The target was a response regulator receiver domain-containing protein from Chitinophaga.

Target sequence: MTRKILITESEVDIKLLLSSLLKKHYQISFVNDAKLLLEGAFEKPDLFILNSQLPDHNILEVCRRLKSDINTKEIPILIISASEDIDSLMEACPGDDFIRKPFSGSELLAKVHSAINTNITSK

Starting nanobody, numbered sequentially along its chain: QVQLVESGGGLVQPGGSLRLSCAASRSISSGDLVGWYRQAPGKERESVASHFVDGNTYYADSVKGRFTISRDNAKNTVYLQMNSLKPEDTAVYYCTTFSLSRMYRSWGQGTQVTVSS

Predicted structure:
């Protein structure tokens, strides 16, 4: 049973890059616009990956919405952020995992694995 | 911060060819992809071709078989060979890199390509 990851990304070249890294182990899907996350217009994944810098929406709004919805509140969120932003993100979104930029591909894979397996195990 | 400078744009007749070059201020291999985007008047910027660090490439359907992306790592330069040019290829062409580790994109200033008789 292949775990599913949903990623916010609109640019085809970046989607292809992320897929090439993650697709070996996971099923990858994308939403082009974080608005779709706020509207619930997506197939439920086993992990969300969000960039802290979203073009049209505040990352904290998205995080709070997903954590408040009964259908998604148990799904882990991995937030990719610059180091200087992480303290405020941790304060506003306790319990989420973060990956600091800059990071390696192996570091991203390790964080994804930990987020998916730790949350499922603790259930 | 990588600086990118495009050259090789210009005016060409339909069916003609151009070769775009993009010189980078640092090693391009520090980015996880390099590529070309274009933006025609009144249209959104679109990906044209990408070259990934693992050697894989991507081409938009509208340019497949006509355009070829390549790179020369020794010169920190990316090329776009554009053959069989059509009026629909008229646009400003931008060189770009994207670093996965930083989740950050860098853009060149753009070079105009005009395909007109």
């Amino acid at each position: 049973m292949t775990r599913k990851i949903l990623i916010t990304e609109s640019e085809v070249d970046i989607k292809l890059l992320l897929s090439s890294l993650l697709k070996k182990h996971y099923q990858i899907s994308f939403v082009n616009d974080a608005k779709l996350l706020l509207e619930g217009a997506f197939e439920k994944p086993d992990l969300f990956i969000l960039n802290s810098q979203l073009p049209d929406h505040n990352i904290l709004e998205v995080c709070r919405r997903l954590k408040s919805d009964i259908n998604t509140k148990e799904i882990p969120i991995l937030i990719i952020s610059a180091s200087e932003d992480i303290d405020s993100l941790m304060e506003a979104c306790p319990g989420d995992d973060f990956i600091r930029k800059p990071f390696s591909g192996s570091e991203l894979l390790a964080k994804v694995h930990s987020a998916i397996n730790t949350n499922i195990t603790s259930k | 911060q990588v600086q990118l400078v495009e050259s090789g744009g210009g005016l060409v007749q339909p069916g003609g060819s151009l070769r775009l070059s993009c010189a980078a201020s640092r090693s391009i291999s520090s980015g996880d992809l390099v590529g070309w985007y274009r933006q025609a008047p009144g249209k959104e910027r679109e990906s044209v071709a990408s070259h990934f660090v693992d050697g894989n490439t991507y081409y938009a359907d509208s340019v497949k078989g006509r355009f070829t992306i390549s790179r020369d790592n020794a010169k920190n330069t990316v090329y776009l060979q554009m053959n069989s040019l059509k009026p629909e290829d008229t646009a400003v062409y931008y060189c770009t890199t994207f670093s996965l580790s930083r989740m950050y994109r860098s853009w060149g200033q753009g070079t105009q390509v005009t395909v007109s008789s």

All structures and binding outcomes described here were predicted, not measured.

The first candidate combined F52L in CDR2 with L100K in CDR3. Both original residues rested on target L17, and F52 also met target L16. Compared with the starting baseline, the pair produced far looser predicted binding. No reliable complex emerged, possibly because lysine brought a charge onto a nonpolar helix face.

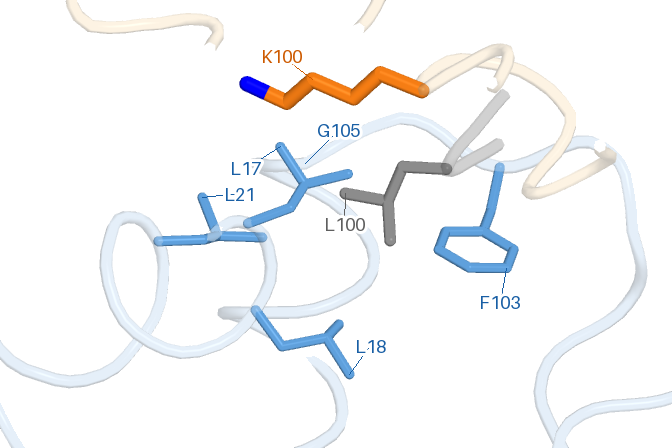
L100K overlaid on the earlier pose near target L17 and L21, with the old side chain gray, the new orange and target residues blue. Only one of the repeated predictions is pictured each time, with dashes for its possible hydrogen bonds; only those that persist from model to model count as bonds in the text.

The second candidate carried L33Y, F52L, F98W and M103L. Binder L33 in CDR1, F52 and F98 converged on target L17, while M103 in CDR3 lay against target I80, K101 and F103. These substitutions sharply lowered predicted affinity. The binder could not be placed with confidence, though the larger residues at 33 and 98 may have crowded target L17.

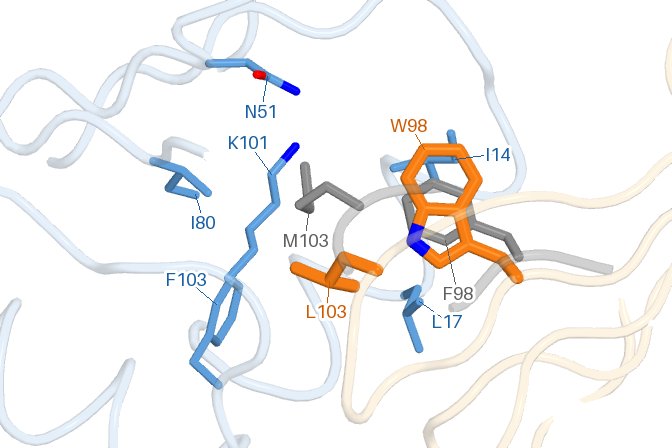
M103L and F98W overlaid on the earlier pose, with target I14, L17, I80 and F103.

F98I and M103W altered the ring covering target I14 and L17 and the methionine reaching target I80. With both in place, the binder was expected to bind worse. W103 met target I14, L18, K101 and F103, but I98 only grazed the helix and binder L33 left target L17. Thinner packing there probably outweighed anything the indole added.

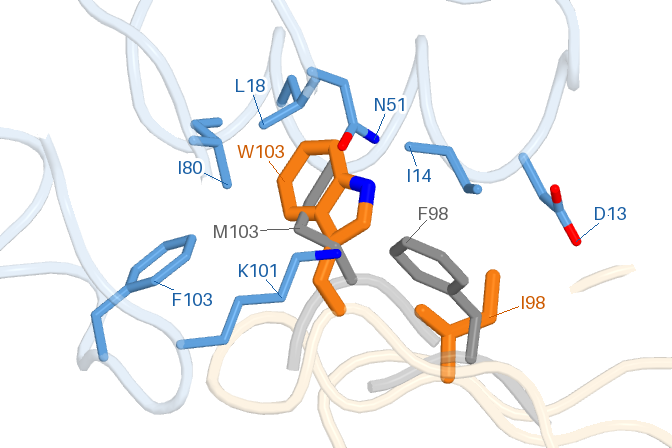
M103W and F98I among target I14, L18, K101 and F103.

F98L, S101Y, R102P and R105F rebuilt CDR3. Alongside the helix contact of F98, S101 had formed a backbone hydrogen bond with target F103, R102 had leaned on target P102, and R105 had made a salt bridge with target D13. The computed verdict was a large loss. No dependable pose resulted, but phenylalanine could not have kept the salt bridge, and proline may have distorted the loop.

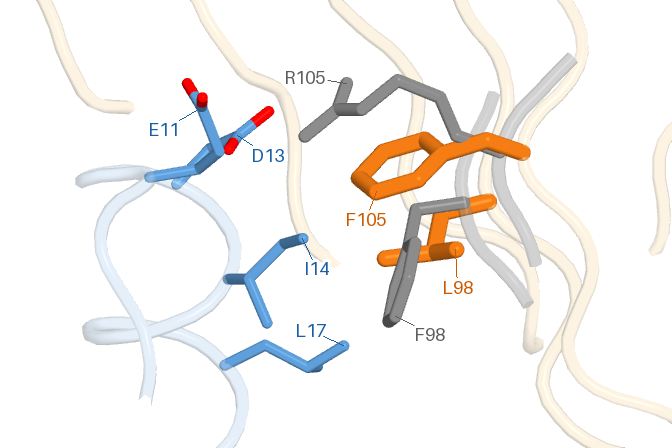
R105F and F98L overlaid on the earlier pose, beside target D13, I14 and L17.

L33M, F98W, L100I and S101L replaced three side chains touching target L17 and the serine paired with target F103. As a result, much predicted affinity was lost. The binding geometry was uncertain, but all the replacements were hydrophobic, suggesting that nonpolar character alone was insufficient.

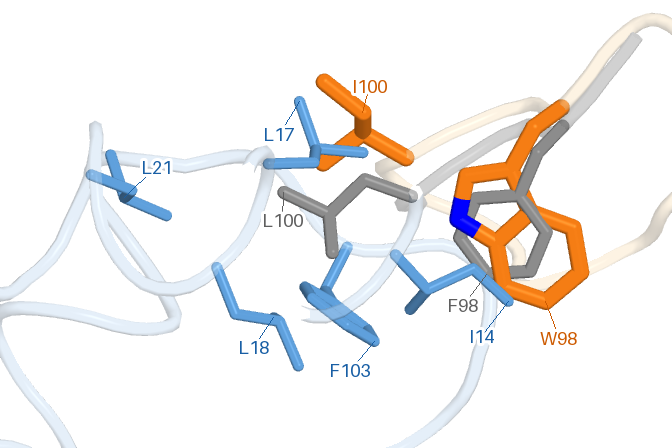
L100I and F98W overlaid on the earlier pose, near target I14, L17 and L21.

S50W, F52V, Y58F and S101T fell mainly in CDR2. S50 had brushed target D13, F52 and Y58 had shared target L16, and S101 had bonded to target F103. Modelled binding was far looser than the baseline's. No trustworthy arrangement was found; added bulk at 50 and shorter reach at 52 were possible causes.

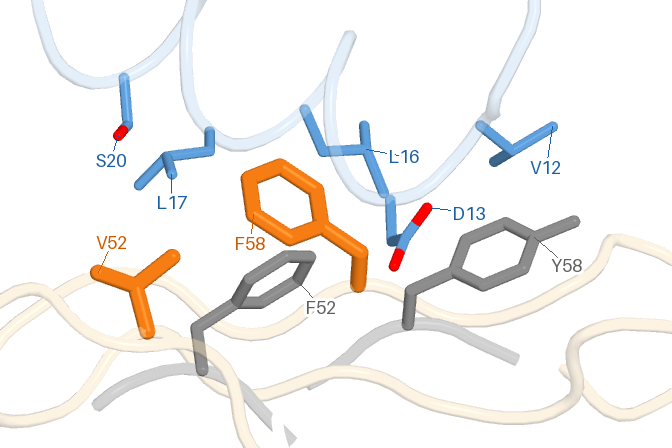
Y58F and F52V beside target V12, L16 and L17.

L100M and R105S changed a leucine on target L17 and the arginine paired with target D13. Together they greatly reduced predicted affinity. The complex was left unresolved, and removal of the salt bridge seemed a likelier cause than the conservative methionine.

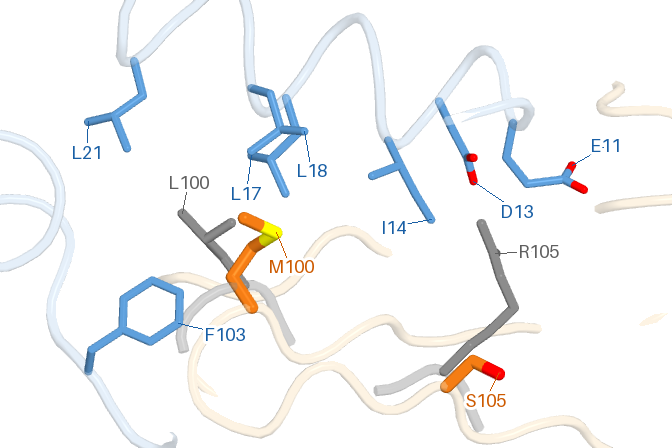
L100M and R105S overlaid on the earlier pose, with target D13, I14 and L17.

The next candidate paired M103W with Y104E. The methionine had contacted target I80, K101 and F103, whereas the tyrosine had no consistent partner. With these substitutions, the binder was expected to bind better. W103 settled against target L18, I80 and F103, while E104 made no steady contact. The broad indole plausibly filled this hydrophobic patch more fully, although its effect could not be separated from the glutamate's. Both entered the baseline.

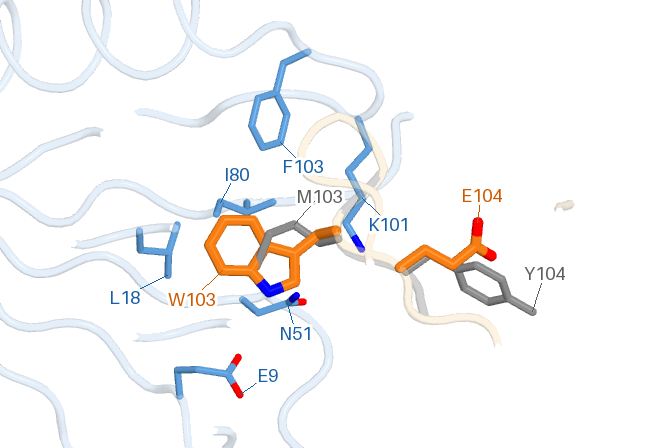
M103W and Y104E, with target L18, I80 and F103.

F98V, L100F, R102S and W103M followed. Binder F98 and L100 had covered target L17, R102 had touched target P102, and W103 had reached target L18 and I80. The predicted verdict was a heavy loss. F100 gained a backbone hydrogen bond to target G105, and S102 and M103 replaced S101 in bonding to target F103. These bonds apparently could not offset the packing lost at target I14, L18 and I80.

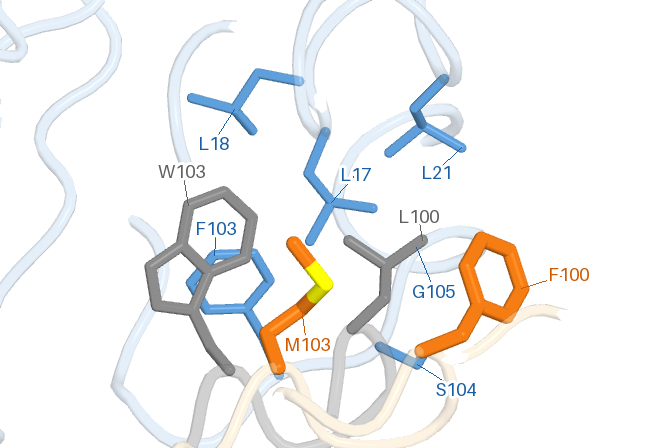
W103M and L100F near target L17, L21 and G105, with the old binder overlaid on the new pose.

S50E and F52L altered the serine near target D13 and the ring on target L16 and L17. In consequence, computed affinity fell steeply. L52 retained only target L16, and E50 pressed against target D13, where repulsion between the carboxylates was the likely penalty.

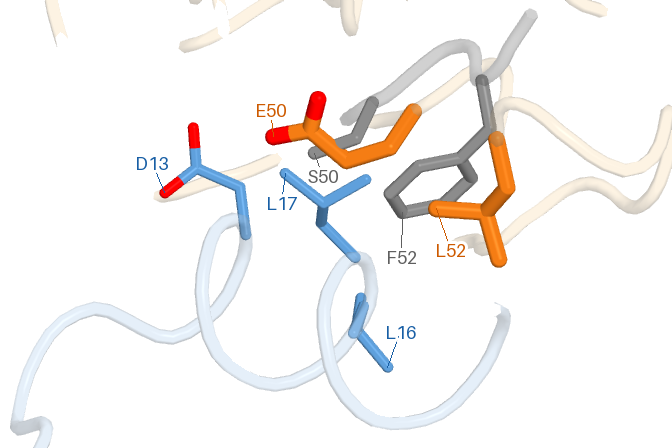
F52L and S50E facing target D13, L16 and L17.

L33P, F98D, R102I and W103D replaced residues that had touched target D13, I14, P102 and L18, respectively. Relative to the baseline, they gave far weaker predicted binding. No credible pose remained, probably in part because burying aspartates against nonpolar surfaces carries a high desolvation cost.

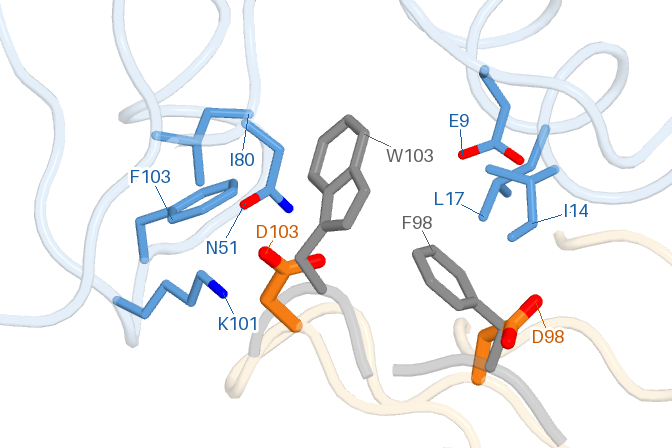
W103D and F98D overlaid on the earlier pose, among target I14, L17, I80 and F103.

F52L and R102S shortened the side chains lying on target L16 and L17 and on target P102. The pair lowered modelled affinity. L52 held only target L16, and S102 merely skimmed the target loop. New contacts from binder V53 to target L17 and binder L100 to target G105 seemingly did not compensate.

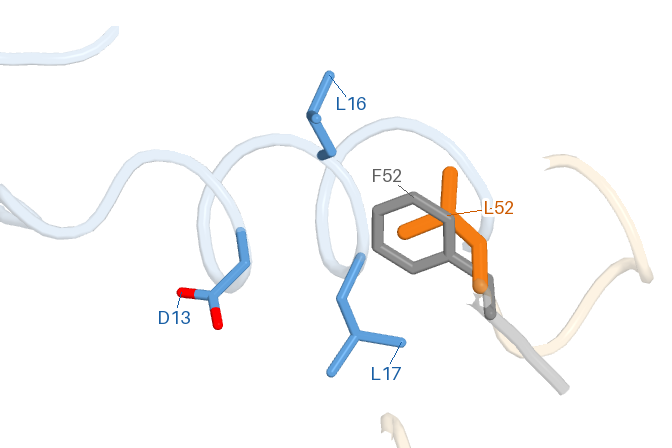
F52L beside target D13, L16 and L17.

L33F and L100Y put aromatic rings in place of two leucines flanking target L17. So modified, the binder was expected to bind much worse. Both rings still met that leucine, but position 100 lost target F103 and binder W103 lost target I80. The extra bulk may have unseated CDR3, though the contacts hardly explained so large a decline.

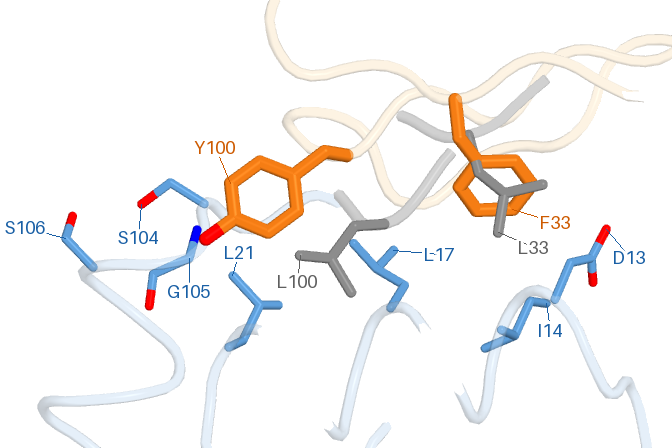
L100Y and L33F around target D13, L17 and L21.

Another candidate combined F52L, F98I, L100I and R102S, changing three residues around target L17 and the arginine on target P102. The computed verdict was a gain, and all four joined the baseline. The pose shifted: L52 met target L17 and S20, both isoleucines touched target L17, and I100 and S102 formed backbone hydrogen bonds with target G105 and F103, respectively, as the S101 bond disappeared. Binder W103 left target I80 and gained target L17 and L21. Each substitution had appeared in a losing candidate, so the benefit probably depended on the combination, with compact side chains letting CDR3 lie along the target backbone while the tryptophan was retained.

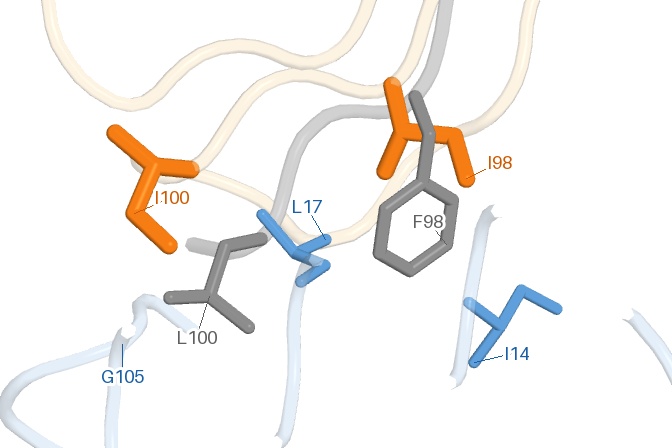
L100I and F98I near target I14, L17 and G105, with the old binder overlaid on the new pose.

L33H, S101H, E104L and R105W came next. L33 had spanned target D13, L16 and L17, S101 had brushed the target loop, E104 had rested on target P102, and R105 had paired with target D13. As a result of these changes, predicted affinity dropped sharply. H33 hydrogen-bonded to target D13 and W105 lay against it, but the salt bridge vanished and binder positions 33 and 52 both left target L17. Either loss could have contributed.

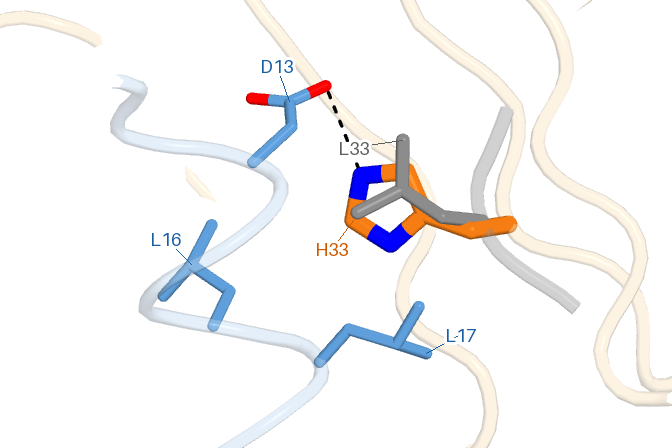
L33H beside target D13, L16 and L17.

G31F and R105K changed a CDR1 glycine that grazed target L17 and the arginine bridging to target D13. Against the baseline, they produced looser predicted binding. F31 found no stable partner, and K105 formed salt bridges with target E11 and D13. Since charge pairing survived, the decline may have reflected binder L52 parting from target L17 and S20.

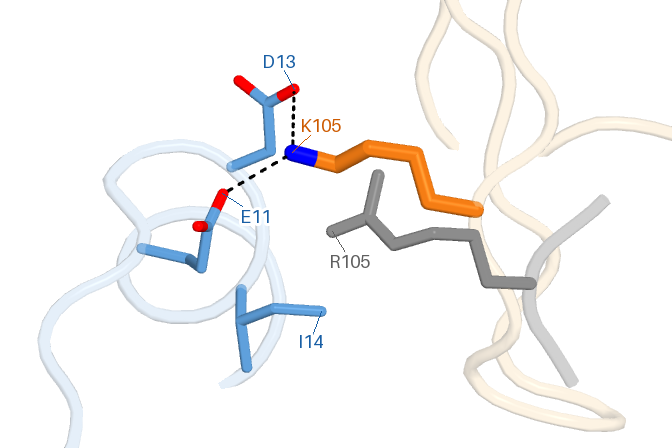
R105K near target E11, D13 and I14.

The best design overall carried F52L, F98I, L100I, R102S, M103W and Y104E. It was predicted to bind far better than the starting nanobody, with moderate confidence in its interface.

Final sequence: QVQLVESGGGLVQPGGSLRLSCAASRSISSGDLVGWYRQAPGKERESVASHLVDGNTYYADSVKGRFTISRDNAKNTVYLQMNSLKPEDTAVYYCTTISISSWERSWGQGTQVTVSS

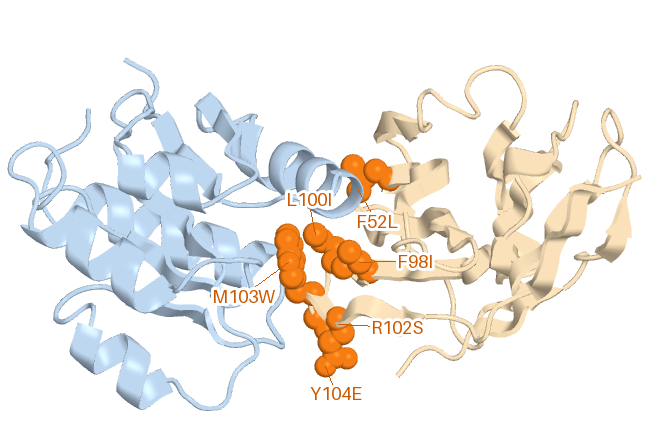
The final complex, with the target pale blue, the binder pale orange and the substituted side chains as orange spheres.

The predictions favored a closely fitted aliphatic surface around target L17, supplied by binder L33, L52, I98 and I100 as a set, and a large aromatic at binder 103 reaching target L18, L21, F103 and L108. Backbone hydrogen bonds from binder I100, S102 and W103 held the target loop at F103 and G105. Target D13 was best served by binder R105, a hydrogen bond from framework Y37 and a small neutral residue at binder 50. Although no substitution was tested alone, the predictions disfavored candidates that put charges on the hydrophobic face, set an acid beside target D13, removed the positive charge at binder 105, or introduced larger aromatics at binder 33, 98 or 100.